Interviewer: The target is an HTH luxR-type domain-containing protein.

Target sequence: MGVKREQRQRQDAEFSAFVAGSGRQLLRLAELLTGDPERAKDIVQSALERAYLHWHRITGDDPIAYVRRIVVNQHRDWWRRLRNRELPTDHAPDRPLAEDLAERQAERALLHQALGTLTRRERTVVVLRYYGDLTEAAVAAELGIARGTVKSTLNRAMSKLRAHPELADRTGGPAGATTHIEVTV

Starting minibinder: MEEYLRRIKELFRRLRGLPPRVNYEATMFYVLVFMAVRSGSPEHFQAMEAAARELQRAVKRYGGQLTEEQKRLLREIFEVYRELKEEWEQ

A model of the two together, with the target as the first chain:
Amino acid sequence: MGVKREQRQRQDAEFSAFVAGSGRQLLRLAELLTGDPERAKDIVQSALERAYLHWHRITGDDPIAYVRRIVVNQHRDWWRRLRNRELPTDHAPDRPLAEDLAERQAERALLHQALGTLTRRERTVVVLRYYGDLTEAAVAAELGIARGTVKSTLNRAMSKLRAHPELADRTGGPAGATTHIEVTV
Amino acid sequence: MEEYLRRIKELFRRLRGLPPRVNYEATMFYVLVFMAVRSGSPEHFQAMEAAARELQRAVKRYGGQLTEEQKRLLREIFEVYRELKEEWEQ
């Protein structure tokens, strides 16, 4: 077998391992960005298809960053289309069928509700900063905005999240000053 | 091969409201079907088969929480998947 066949097989194995190791994180990121599990599914599906088609050209050491950028860009494109015309969002709330699933869904709904109090920019910045684990500078670069804008946006967003009574109670403390409301769940 | 991918993609678009674990496994399974069809790689085909097993386990575990429509769509997806596998093995 030629060198090209062996290299392609190695690249295919690398992409498979990436999907297996990062798929959950990417789907969760999209869920937090969109607030909509069905949109998140569509975005991740499309982003991974595109990443696969360009996998041989991804020379960097951080494929999750590449796919994350696709996810963020598709989320931003969706908002642009929504502003230009009202796109139907054909989603229904998941109705839990079992009690243990009901508790899990209630926690997701609470986080979604809290993030829903944020503007689109605030939500994107918070999710990238705390779930995506990007520095403020990296968030600024990814969104094409000033670093000072990221910092002020984070301050406003975190203030809104700390004021959310459901999250303050569930973070387990009257001191509730620690921001355990972040996407570590 | 592309025809099977198109049919599976269409069925997944109709498959909505899944419990979270089933939704995750379904999403990953679809991506691995896409990879296997586009690459023709035995490694991707094996990954697709593993993802199919994980989806089947999730469907079995959470089957009481699936609607009849969701169950019907999943059965159709696995029927198309079976046809895809048969064509691959030729």

Designer: Every structure here, and every gain, loss or tie, is computed rather than measured.

Interviewer: What is the net effect on binding of Phe34→Trp in the binder?

Designer: No net effect is predicted, so the starting design remains the incumbent. From helix 2, either ring rests against the target's Glu49, Tyr52 and Leu53. The larger ring finds no new partner, while binder Tyr30 and Val31 lose their packing against target Glu49 and Val19, respectively.

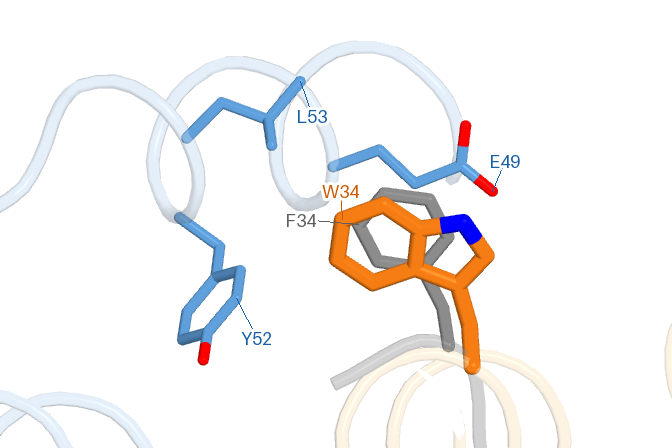
Phe34→Trp, with the old side chain in gray, the new one in orange, and target Glu49, Tyr52 and Leu53 in blue. Here and below, any dashes link polar atoms that lie close in one sampled model; the description keeps to bonds found in a majority of the models.

Interviewer: Does Lys9→Val push the binder's affinity up or down?

Designer: Down, in the prediction, so lysine stays. In helix 1, it forms a salt bridge with the target's Glu49. Valine is short and uncharged, and the model cannot place it reliably. Losing the charge pair probably accounts for the decline.

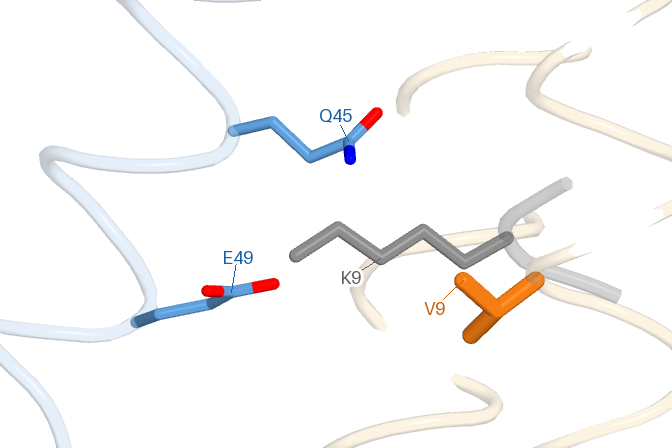
Lys9→Val beside target Gln45 and Glu49.

Interviewer: How does Glu43→Thr affect the binder's recognition of the target?

Designer: Recognition is predicted to improve, and this mutant becomes the incumbent. The glutamate in helix 3 has no lasting contact with the target, whereas threonine settles against target Ala13. A compact, neutral side chain may fit better here, particularly with the target's acidic Asp12 nearby.

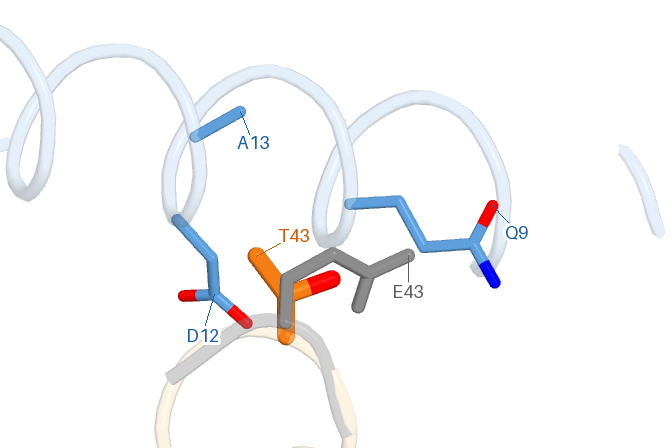
Glu43→Thr with target Gln9, Asp12 and Ala13.

Interviewer: With Phe12→Val, should we expect the binder to improve?

Designer: Yes, a large improvement is expected, and the edit carries forward. Both residues make a backbone hydrogen bond from helix 1 to target Lys41. Elsewhere, binder Thr27 gains packing against target Gln45. Binder Arg16 is no longer close to the like-charged target Lys41, but also loses salt bridges to target Glu38 and Asp42. The smaller residue may let the binder sit better, though these mixed changes don't explain so large a gain.

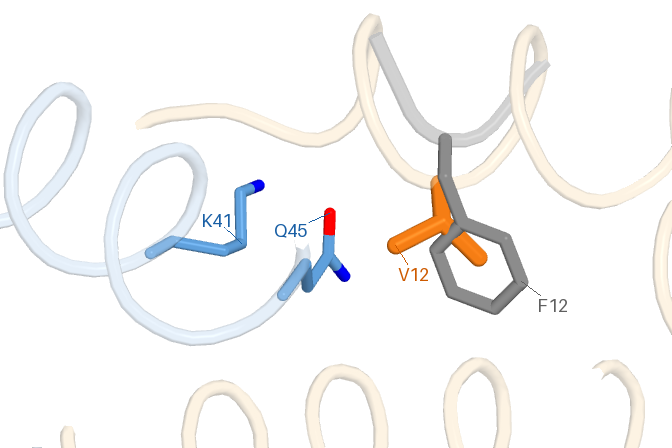
Phe12→Val near target Lys41 and Gln45.

Interviewer: What is the net effect of giving the incumbent Arg16→Tyr?

Designer: A net loss in predicted binding, so arginine stays. In this incumbent, the loop arginine lies against target Glu38 and forms a salt bridge with target Asp94. Tyrosine preserves the packing but cannot supply the charge, which may be the cost in this setting.

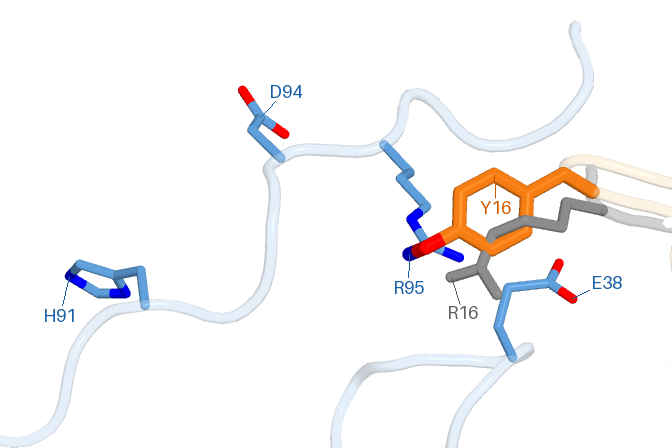
Arg16→Tyr with target Glu38, His91, Asp94 and Arg95.

Interviewer: I'd welcome your opinion on whether His44→Ala moves the binder's affinity up or down.

Designer: Up, as modelled, making this mutant the incumbent. Histidine in helix 3 touches target Asp12 and Tyr52 and hydrogen-bonds to that aspartate's backbone. Alanine keeps only the packing against the aspartate. However, binder Met28 and Leu32 now reach target Val19, and binder Val31 reaches target Phe15, although binder Met35 leaves target Ser16. Removing bulk seems to let helix 2 make hydrophobic contacts worth more than the lost bond.

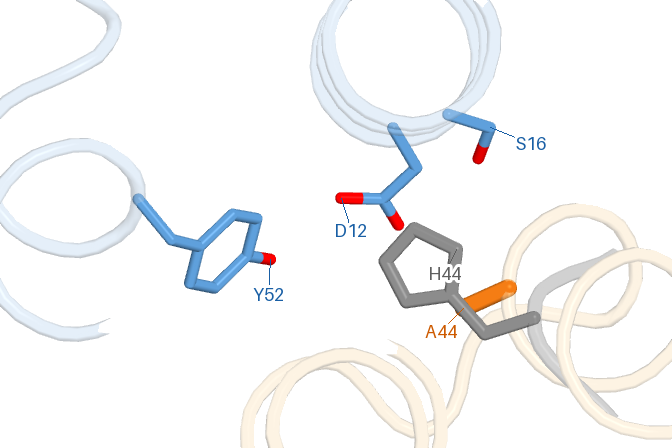
His44→Ala beside target Asp12, Ser16 and Tyr52.

Interviewer: Could you help me understand what the binder edit Arg16→Phe does to recognition?

Designer: Predicted recognition looks essentially the same, and the incumbent stands. Both side chains lean on target Glu38. The loop arginine shows no bridge to target Asp94 in this incumbent, so it may have less to lose than when tyrosine replaces it. Because the backgrounds differ, we can't pin that earlier decline on tyrosine's hydroxyl.

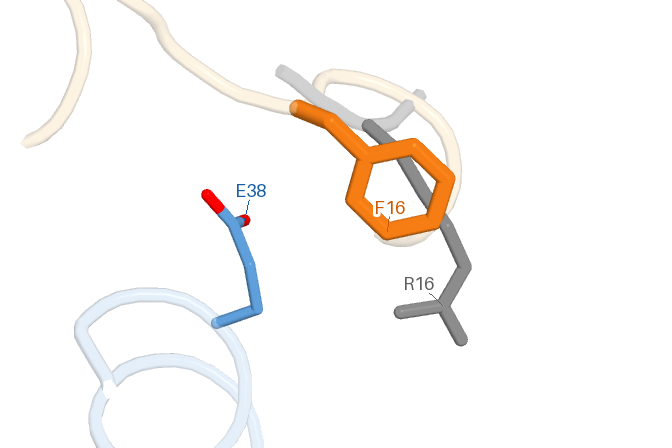
Arg16→Phe next to target Glu38.

Interviewer: If we introduce Pro42→Ile, should the binder improve?

Designer: No, expect no meaningful change, so proline stays. At the start of helix 3, either residue only grazes target Gln9, and isoleucine's hydrophobic side chain apparently finds little to cover. Binder Ser41 also stops packing against that glutamine, at no evident cost.

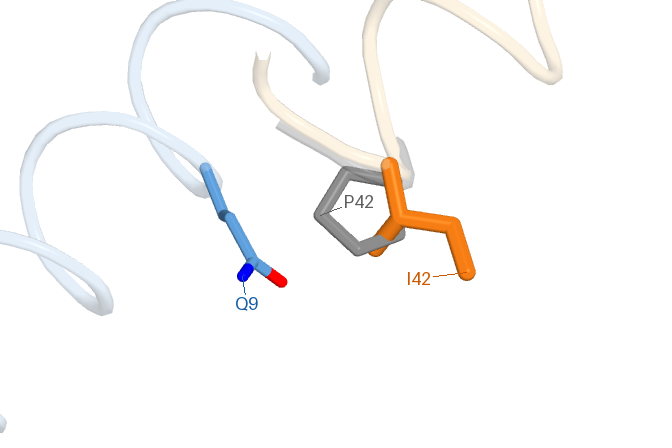
Pro42→Ile near target Gln9.

Interviewer: On balance, what happens to binding when the incumbent takes Arg21→Asp?

Designer: No net effect is computed, and the edit is set aside. Arginine in helix 2 sits close to the target's Arg24, and aspartate turns that like-charge pairing into a salt bridge. That sounds favorable, so the contacts don't explain the tie. Perhaps surrounding water weakens both the repulsion and the attraction.

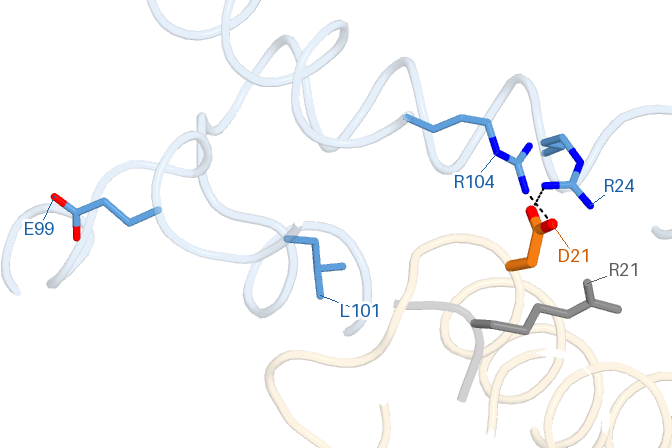
Arg21→Asp with target Arg24, Glu99, Leu101 and Arg104.

Interviewer: Does Ser39→Asn raise or lower the binder's affinity?

Designer: Neither, it seems from the prediction, so serine remains. At the end of helix 2, it already hydrogen-bonds to target Asp12. Asparagine keeps that bond, adds one to target Tyr52, and nestles against target Arg8 and Asp12. The added contacts may only repay the cost of stripping water from its amide.

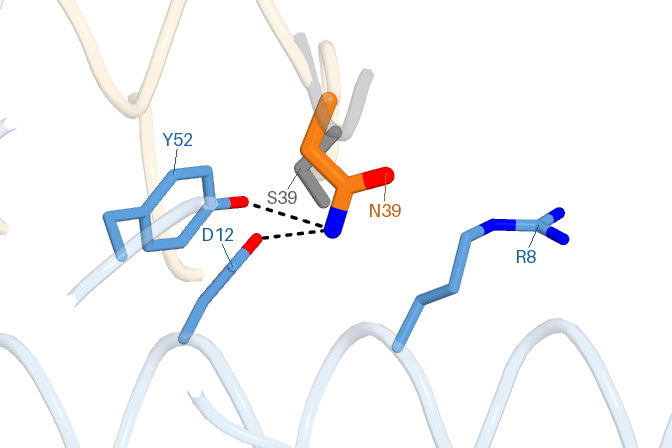
Ser39→Asn among target Arg8, Asp12 and Tyr52.

Interviewer: How well does the binder recognise the target with Thr43→Phe?

Designer: About equally well in the model, and threonine is retained. In the incumbent, this helix 3 residue touches target Gln9, Asp12 and Ala13 and hydrogen-bonds to the glutamine. Phenylalanine extends the packing to target Ser16 but forfeits the bond. Binder Leu32, Ser41 and Ala44 also lose packing against target Val19, Gln9 and Asp12, respectively, so gains and losses plausibly cancel.

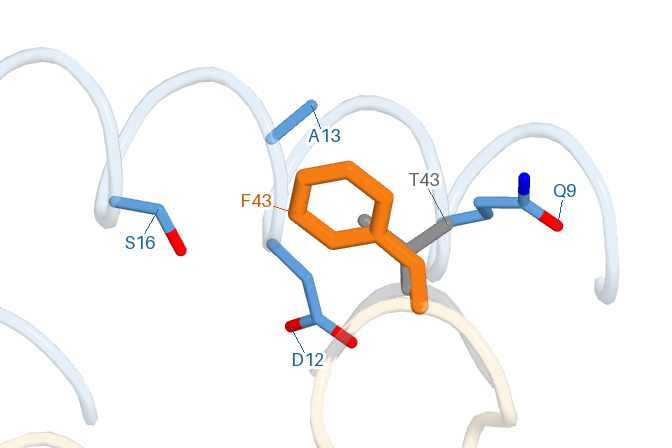
Thr43→Phe with target Gln9, Asp12, Ala13 and Ser16.

Interviewer: Should we expect a better binder from Leu32→Ile?

Designer: No, no meaningful change is expected, and leucine stays. Both isomers reach from helix 2 to target Val19. They offer similar hydrophobic bulk, and this spot appears to tolerate either branching pattern.

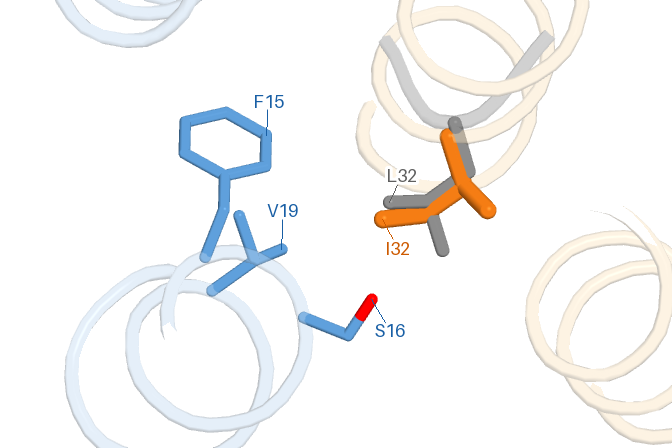
Leu32→Ile beside target Phe15, Ser16 and Val19.

Interviewer: What is the net effect on binding of Asn23→Arg in the incumbent?

Designer: None is predicted, so the incumbent holds. Asparagine in helix 2 merely brushes target Leu27 and Lys41. The longer arginine forms a salt bridge with target Glu31 and lies against target Pro37. Meanwhile, binder Leu32 loses touch with target Val19, which may offset those additions.

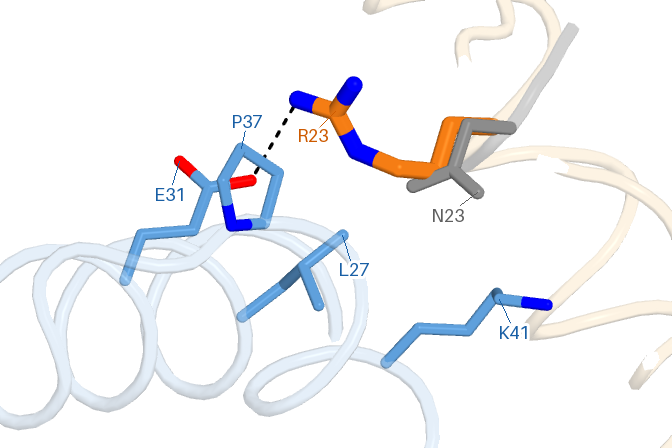
Asn23→Arg with target Leu27, Glu31, Pro37 and Lys41.

Interviewer: Which way does Arg38→Lys push the binder's affinity?

Designer: Neither way, by the prediction, and arginine is kept. From helix 2 it makes only glancing contact with target Arg8 and Tyr52, and lysine just skims the tyrosine. With the charge preserved and so little contact, there is probably little at stake.

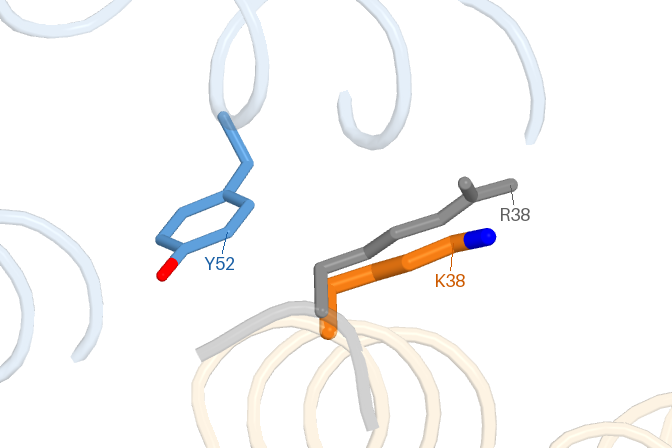
Arg38→Lys near target Tyr52.

Interviewer: I wonder how Pro42→Asp affects the binder's recognition of the target.

Designer: Modelled recognition is essentially unchanged, so proline remains. Its faint touch on target Gln9 gives way to an aspartate with no consistent partner, and binder Ser41 again loses its packing against that glutamine. Together with the isoleucine mutant, this suggests that the tip of helix 3 contributes little directly.

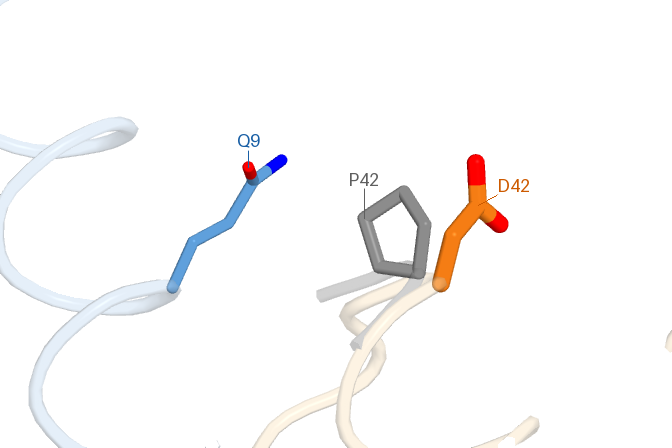
Pro42→Asp near target Gln9.

Interviewer: Which design comes out best overall?

Designer: The one carrying Phe12→Val, Glu43→Thr and His44→Ala. It is predicted to bind far better than the starting design, and its interface is modelled with confidence.

Its sequence is: MEEYLRRIKELVRRLRGLPPRVNYEATMFYVLVFMAVRSGSPTAFQAMEAAARELQRAVKRYGGQLTEEQKRLLREIFEVYRELKEEWEQ

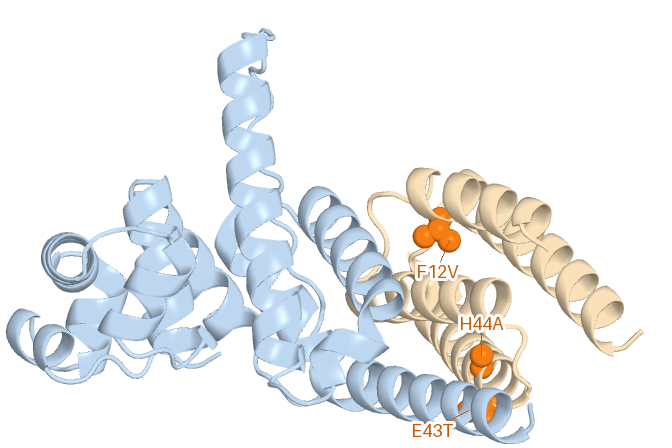
The final complex, with the target in pale blue, the binder in pale orange, and the changed binder side chains Val12, Thr43 and Ala44 as orange spheres.

Interviewer: So what does this target want from a binder?

Designer: The predictions favor a largely hydrophobic and aromatic face on binder helix 2. Binder Met28, Val31, Leu32 and Met35 together cover target Phe15, Val19, Leu48 and Tyr52. Binder Tyr24 lies over target Gly23, Arg24 and Leu27, while binder Tyr30 and Phe34 meet the stretch from target Gln45 to Leu53. Most of these positions go unedited, so their importance is inferred from the structure.

Around that face, the predictions favor lysine at binder position 9, paired with target Glu49, and compact residues at binder positions 12, 43 and 44: valine, threonine and alanine, although phenylalanine ties at 43. Backbone hydrogen bonds tie binder Val12, Leu15 and Gly17 to target Lys41 and Glu38, and binder Ser39 and Ser41 hydrogen-bond to target Asp12.

In the binder, they disfavor valine at 9, phenylalanine at 12, glutamate at 43, histidine at 44 and, in the background where it is tried, tyrosine at 16. New salt bridges or hydrogen bonds from positions 21, 23 and 39 bring no predicted benefit. Every predicted gain comes from a smaller side chain, which suggests that leaving room for the helices to pack matters more here than adding polar contacts.